Minibinder substitutions against an antibiotic biosynthesis monooxygenase

The starting design was a helical minibinder of 93 residues, set against an antibiotic biosynthesis monooxygenase from Pseudomonadota. Every structure here was predicted, and each verdict on binding came from scoring the modelled interface rather than from an experiment.

Target: MISRRTLIGWLALAPLLASAEENQQQAPKSDTAEQMYGLIGQLVAAPGKRDELASILINGIAGMPGCLSYIVSNDLQDDNALWVTEVWQSKAQHGASLSLDSVRQAIAKGRPLIAGFGQRVETLPLGGQGV

Starting design: GLEEIKELIKKFKGEYREAAEKLLGIFEELLAENPGRDKEKVDQIKWAFKFLAQSVNIVQNPKSSDDDKVLARIFVPLTFKEIYDVIQELAAQ

The predicted pose of the binder on its target:
């Protein structure tokens, strides 16, 4: 173990970690009434971790104000991929959800299980059965 | 491999690039000391660097949506911390 390497690595990260934590404390939001807001996105799990990641996402969404639908689905062609489809009363409520403790905890638990993002599309839901 | 990760990190700006290059440098040194290190942790670090690159790209891209940038800004420090922590675990072996 090289003492110089260990010391330099730790000190170099401290300011970046502190700055990033400040950015996590508040998300900008507006309660202005808006149209519904939709997201369709793919998450790619680390090998062997898809089921665990799916469970964390499903359990982490309980009680999100303004969430009308949140569905986690296995990709039938890629054994590592999940699709998440979301419908919200407004974009502002989706933004506000990123500050919820339950959502932040789910993000933190899920982070090491995620190998990458796939396709991600914002949508304007026009209605439909179930929303 | 690490060559792909190096190319991804070259696209980072400012403090993101500096921090990522330092972490990658330490990781490279650990692998050079013992190429047979804990494969699970080595793979975890590689995945985390690639995920970090996606998250940083979202933050840096002016065309990313506001909510995508907020989410990516949450993931960036979590992923930096993960890489740092797992590198320290790897180094302690």
């Amino acid at each position: 173990m090289i003492s110089r390497r260990t010391l330099i690595g730790w000190l170099a990260l401290a300011p970046l970690l502190a700055s990033a934590e400040e950015n996590q404390q508040q998300a900008p939001k507006s309660d202005t009434a808006e149209q519904m807001y939709g997201l369709i996105g793919q998450l790619v799990a680390a090998p062997g971790k898809r089921d665990e990641l799916a469970s964390i996402l499903i359990n982490g969404i309980a009680g999100m104000p303004g969430c009308l639908s949140y569905i986690v689905s296995n990709d039938l062609q890629d054994d590592n991929a999940l699709w998440v489809t979301e419908v919200w009363q407004s974009k502002a409520q989706h933004g506000a959800s990123l500050s919820l403790d339950s959502v932040r905890q789910a993000i933190a638990k899920g982070r090491p299980l995620i190998a990458g993002f796939g396709q991600r599309v914002e949508t304007l839901p026009l209605g439909g059965q179930g929303v | 491999g690490l060559e792909e990760i190096k190319e991804l990190i070259k696209k980072f700006k400012g403090e993101y690039r500096e921090a990522a290059e330092k972490l990658l440098g330490i990781f490279e040194e650990l692998l050079a000391e013992n190429p047979g290190r804990d494969k699970e942790k080595v793979d975890q670090i590689k995945w985390a660097f690639k995920f970090l690159a996606q998250s940083v790209n979202i933050v840096q891209n002016p065309k990313s949506s506001d909510d995508d940038k907020v989410l990516a800004r949450i993931f960036v420090p979590l992923t930096f911390k993960e890489i740092y922590d797992v590198i320290q675990e790897l180094a302690a072996q």

Helices 3 and 4 of the binder lay across the target's helix at R104–P112 and its strand around F117. The binder's F51 and F75 both met the target's R111, I114 and F117, while its D68 and E82 formed salt bridges with R120 and R111. Helix 2 of the binder ran alongside the target's N-terminal region, from R5 to L16. Each candidate was made from, and compared with, the best design so far, called the template.

1. L78Q replaced a leucine in helix 4 that rested against the target's A108. Predicted affinity decreased sharply, and the starting design remained the template. The candidate could not be placed on the target with confidence, so its contacts were unknown. A polar amide probably suited this spot poorly, since alanine's methyl group offers no hydrogen bond in exchange for lost water.

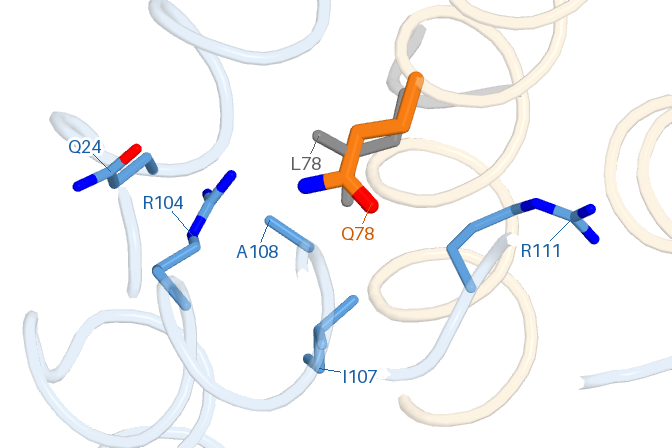
L78Q near the target's R104, I107, A108 and R111, with the old side chain in gray, the new one in orange and target residues in blue. Throughout, dashed lines are the polar contacts of just the one model drawn; the text counts only contacts that most of the models share.

2. F51L and A91I were made together. F51, in helix 3, lay against the target's R111, I114, G116 and F117, while the binder's A91, in helix 4, had no consistent contact. The pair was inferior by the score and was dropped. L51 kept the same neighbors, I91 stayed clear of the target, and the binder's L78 reached R111, but its E29–R5 salt bridge and Q54–G116 contact disappeared. Leucine may have filled the site less well than a ring, though neither substitution was isolated.

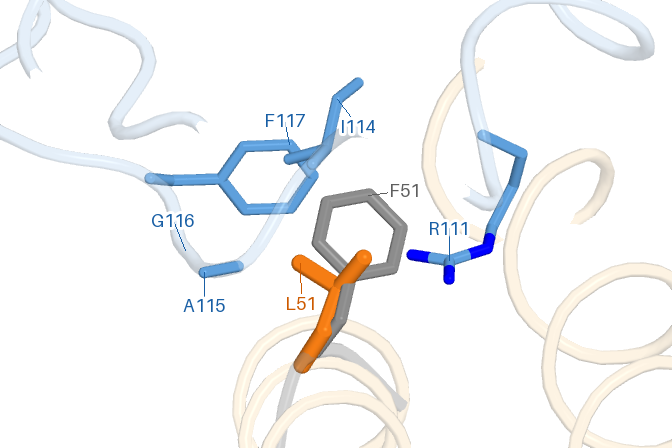
F51L beside the target's R111 and I114 to F117.

3. I74V shortened a helix 4 side chain that leaned on the target's R104. The modelled interaction got much weaker, and the template stood. V74 touched I107 instead, while the binder's Q54 and I58 lost contact with G116 and F117, respectively. Removing a single carbon may have changed how helix 4 was seated, loosening helix 3 as well.

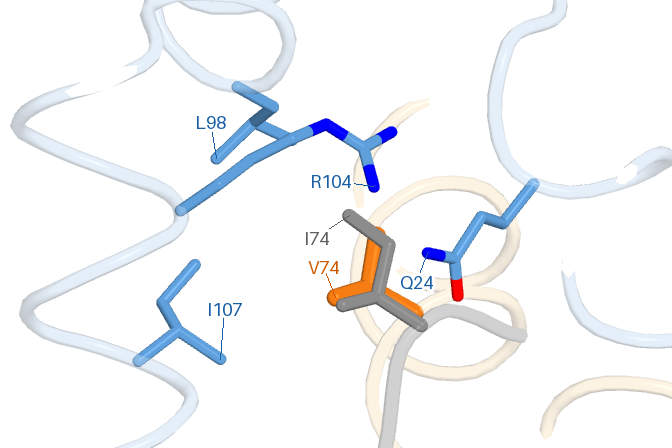
I74V among the target's L98, R104 and I107.

4. I58T put a threonine in helix 3, where isoleucine had touched the target's F117. This was a predicted loss and was not kept. T58 had no lasting contact with the target, probably because the shorter, more polar side chain no longer covered the aromatic ring.

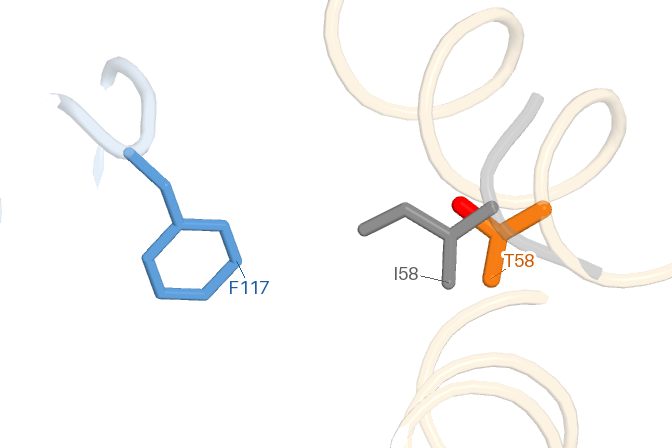
I58T and the target's F117.

5. E33L removed a helix 2 glutamate that formed a salt bridge with the target's R5. Predicted affinity was essentially unchanged, so the template stayed. L33 found no regular partner, which suggested that this peripheral ion pair had contributed little.

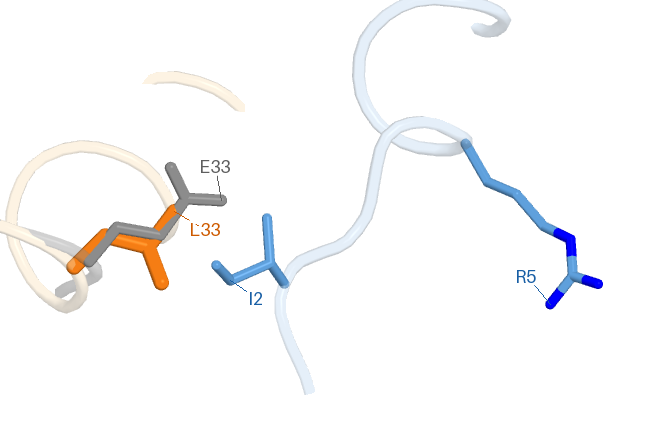
E33L near the target's I2 and R5.

6. D67L and V70I both altered helix 4. D67 had lain against the target's H94 and hydrogen-bonded to it, and V70 had touched L98. Together they were expected to hurt, and were set aside. L67 met the target's L39 and E122, while I70 only grazed L98. The binder's L71 gained R120 and its Q54 bonded to the A115 backbone, but Q54 no longer nestled against G116 and F117, and I74 left R104. Losing the H94 hydrogen bond was a plausible cause, although the larger residue at 70 could have shared the blame.

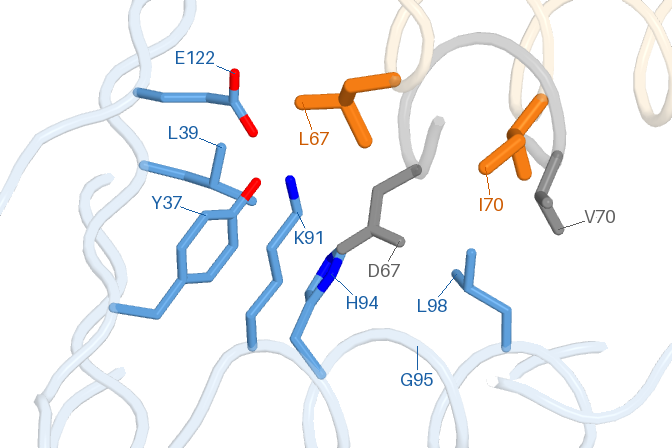
D67L and V70I near the target's L39, H94, L98 and E122.

7. E82L replaced the helix 4 glutamate that paired with the target's R111 and sat against P112. The result was a large predicted loss, and the template was retained. No reliable binding arrangement emerged. Unlike the bridge to R5, this one adjoined the main hydrophobic patch, and it may have held R111 in place for the binder side chains around it.

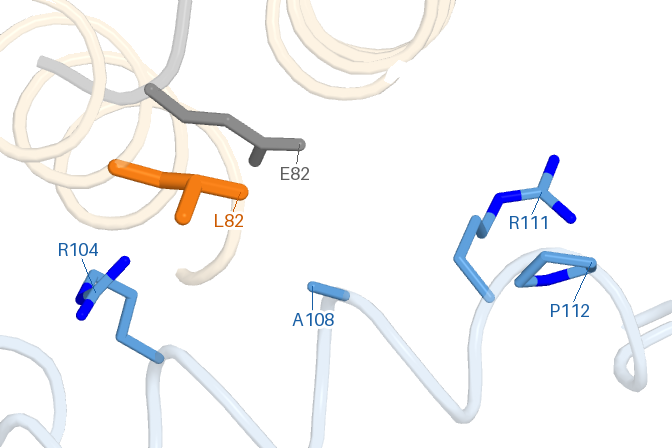
E82L beside the target's R111 and P112.

8. F51L was combined with V70I. The binder's F51 had contacted R111, I114, G116 and F117, and its V70 had contacted L98. This candidate was far inferior by the score and was discarded. Both new side chains kept the old partners, so the contacts did not explain the drop. Each substitution had appeared in an earlier losing pair, which cast suspicion on both without separating their effects.

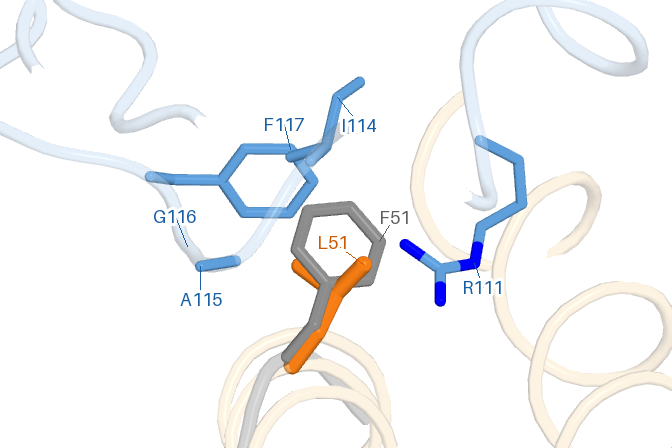
F51L with the target's R111, I114, G116 and F117.

9. L30I changed a helix 2 leucine that only brushed the target's R5. The modelled interaction was about as strong as before, and the template did not change. I30 made no steady contact, the binder's F80 moved from L16 to L17, and its I58 slipped off F117. Position 30 seemed too marginal for this change of shape to matter.

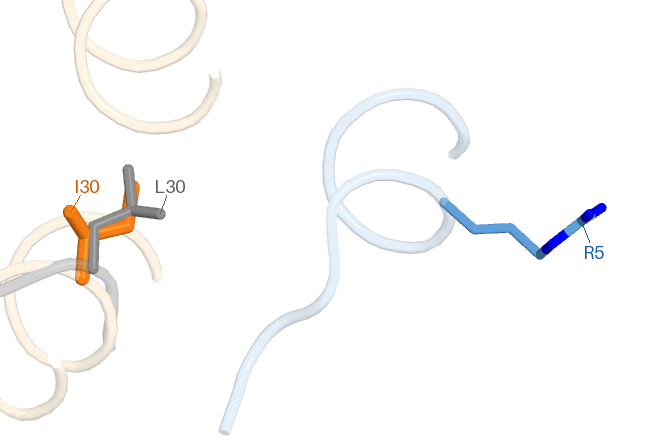
L30I and the target's R5.

10. E33M and T79V came together, at the helix 2 glutamate paired with the target's R5 and a helix 4 threonine lying against R111. Predicted affinity decreased steeply, and neither was carried forward. M33 reached the target's M1 and I2, the binder's L30 also met I2, and V79 still touched R111. Because E33L had been neutral, loss of the threonine hydroxyl was the likelier cause, but T79V was never tried alone.

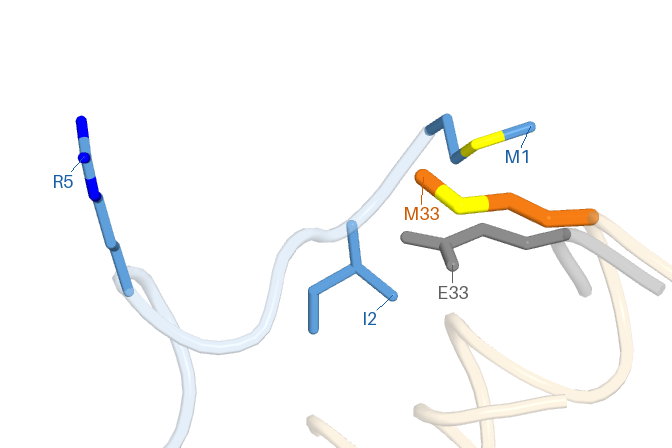
E33M near the target's M1, I2 and R5.

11. N57D and S65Y were introduced as a pair. N57, in helix 3, had no regular target contact, and S65, in the loop before helix 4, just grazed the target's E122. The modelled interaction got stronger, and this candidate became the template. Y65 lay against V121 and E122 and hydrogen-bonded to the E122 backbone, while the binder's D67 gained a salt bridge with K91. D57 remained out of contact. The tyrosine probably extended the interface along the target's strand, though a contribution from N57D could not be excluded.

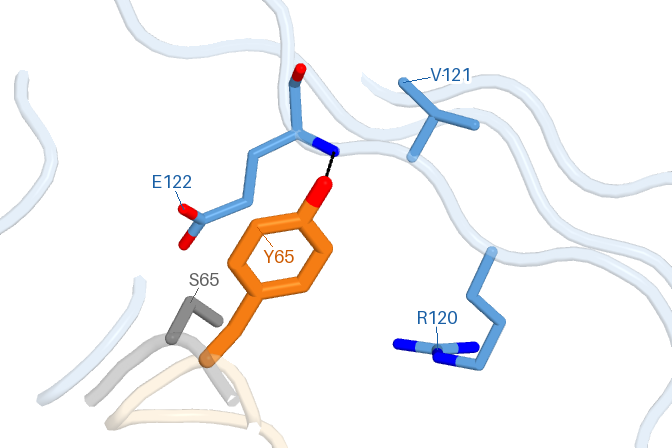
S65Y beside the target's R120, V121 and E122.

12. Q60N shortened a helix 3 side chain that had no consistent contact with the target. It brought a predicted gain and joined N57D and S65Y in the template. N60 also stayed off the target. Elsewhere, the binder's W47 touched A46 and its F80 touched L17, while Q54 lost G116. These small shifts did not clearly explain the gain, which may have been indirect.

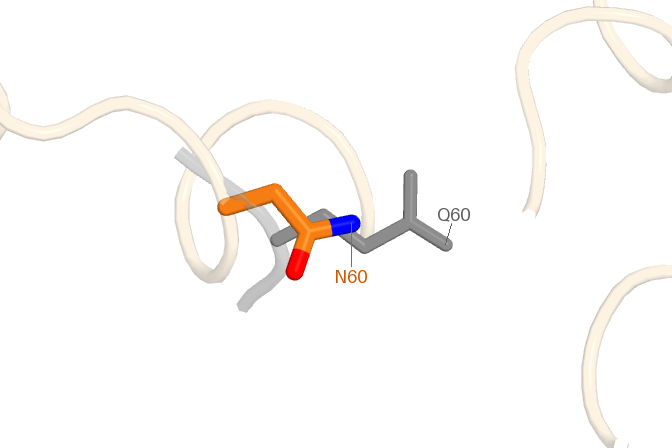
Q60N, with no target residue close enough to be drawn.

13. Y65E replaced the loop tyrosine that rested on the target's V121 and E122 and bonded to the E122 backbone. The candidate was much inferior by the score, so Y65 stayed. The binder shifted on the target, and E65 formed a salt bridge with K91 while sitting near the negative E122. The binder's D67 lost its own bridge to K91, I74 left I107, and T79 left R111. Loss of the ring, charge repulsion and competition for K91 may all have contributed.

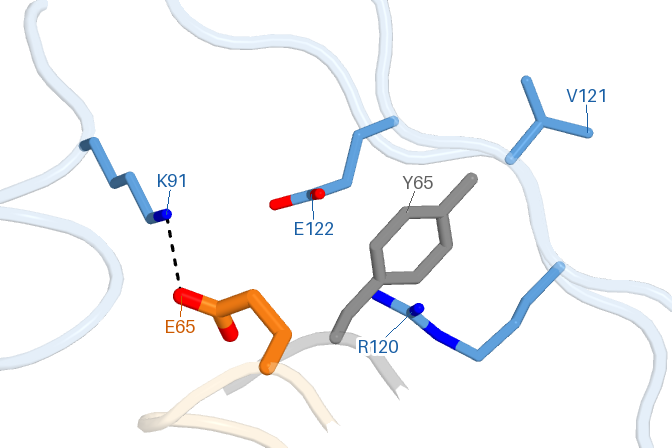
Y65E among the target's K91, R120, V121 and E122.

14. W47R exchanged a helix 3 tryptophan that lay against the target's loop at A46 and P47. Predicted affinity increased, and R47 entered the template. The arginine kept both partners, and the binder's L78 gained contact with I107. No new salt bridge accounted for the result. Perhaps arginine's long aliphatic stem covered the loop adequately while its charged tip suited the surrounding water.

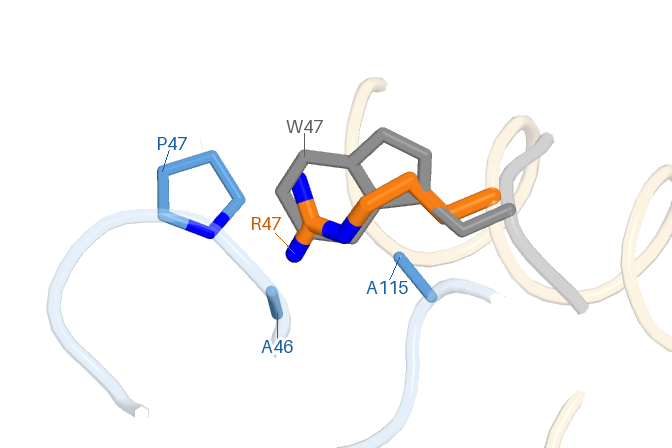
W47R near the target's A46, P47 and A115.

15. F80Y added a hydroxyl to a helix 4 ring that by then only skimmed the target's L17. It was expected neither to help nor to hurt appreciably, and was not adopted. Y80 met L16, the binder's I26 and K81 reached I8 and W10, respectively, and its Y84 hydrogen-bonded to the I8 backbone. Extra contacts with the target's N-terminal region apparently counted for little.

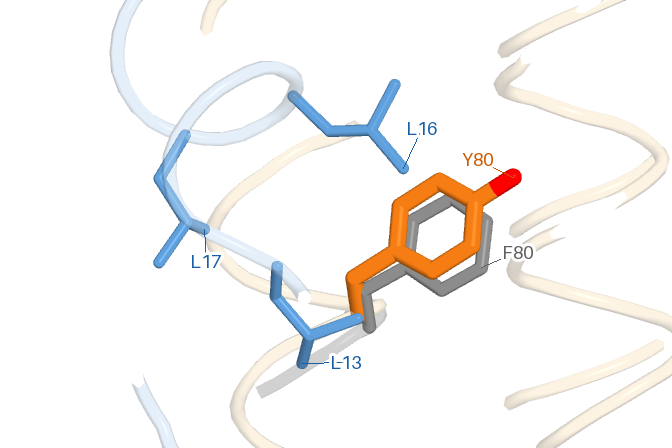
F80Y near the target's L13, L16 and L17.

16. L78I changed the helix 4 leucine now touching the target's I107 and A108. The candidate was level with the template by the score, and leucine was kept. I78 leaned on R111 instead. Taken with L78Q on the earlier template, this suggested that hydrophobic character mattered more here than exact shape.

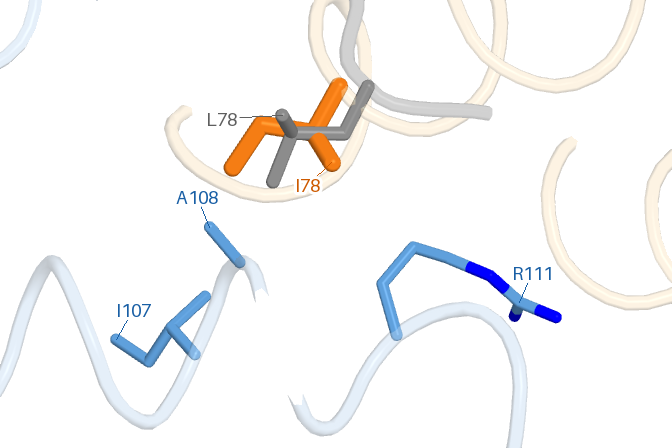
L78I among the target's I107, A108 and R111.

17. L23I altered a helix 2 leucine in contact with the target's L13. Predicted affinity hardly moved, and the template stayed as it was. I23 held no steady contact, so the link to L13 was probably dispensable.

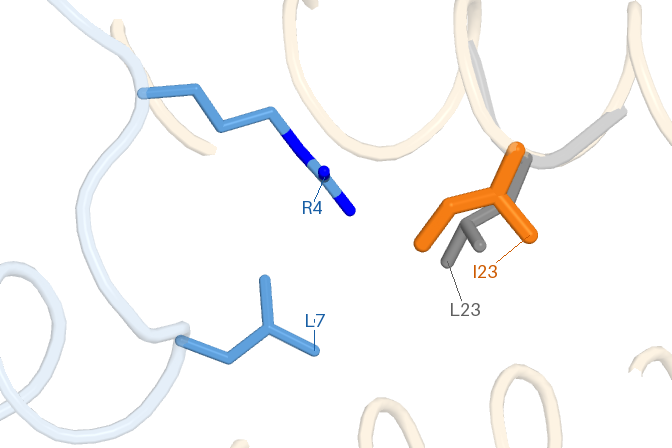
L23I near the target's R4 and L7, with the old binder laid onto the new pose.

18. E33A trimmed the helix 2 glutamate, which in this template no longer had a consistent partner. There was no clear predicted gain or loss, and it was not taken up. A33 merely brushed the target's M1. Like E33L, it suggested that the charge here was unnecessary.

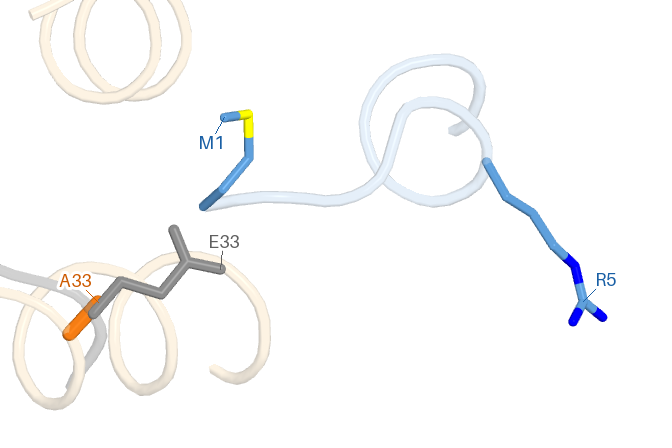
E33A near the target's M1 and R5.

The best design overall was candidate 14, carrying W47R, N57D, Q60N and S65Y. It was far superior to the starting design by the score, and its interface was predicted with confidence.

Final design: GLEEIKELIKKFKGEYREAAEKLLGIFEELLAENPGRDKEKVDQIKRAFKFLAQSVDIVNNPKSYDDDKVLARIFVPLTFKEIYDVIQELAAQ

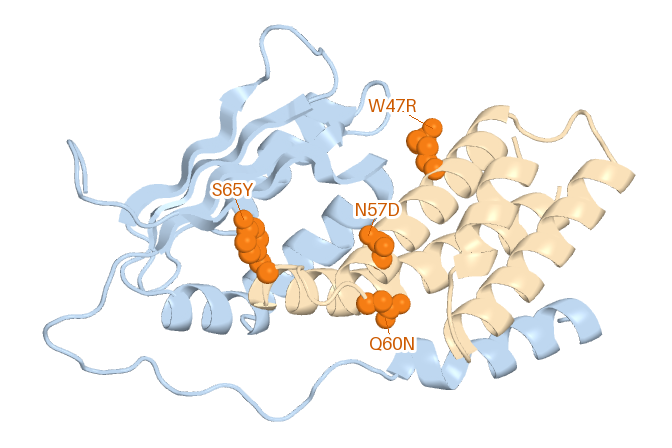
The final complex, with the target in pale blue, the binder in pale orange and the side chains that differ from the start as orange spheres.

For this target, the predictions favored a close hydrophobic fit over R104–F117. On the binder, that meant isoleucine at 58 and 74 and leucine or isoleucine at 78, where the smaller or more polar replacements tried were expected to hurt. F51, V70 and T79 looked worth retaining, though they were changed only in pairs. L71 and F75 belonged to the same patch but were never varied.

Around that patch, the predictions favored glutamate at binder position 82 facing the target's R111 and, less certainly, aspartate at 67 facing K91 and H94. The binder's Q54 hydrogen bond to the F117 backbone and D68 bridge to R120 were present in the final design but not tested directly. Tyrosine at 65 suited the target's V121–E122 strand, while glutamate there, close to E122, was one to avoid. Arginine was preferred to tryptophan at 47, and asparagine to glutamine at 60, for reasons the contacts left unclear. Single substitutions at binder positions 23, 30, 33 and 80, all facing the target's N-terminal region, offered no predicted benefit.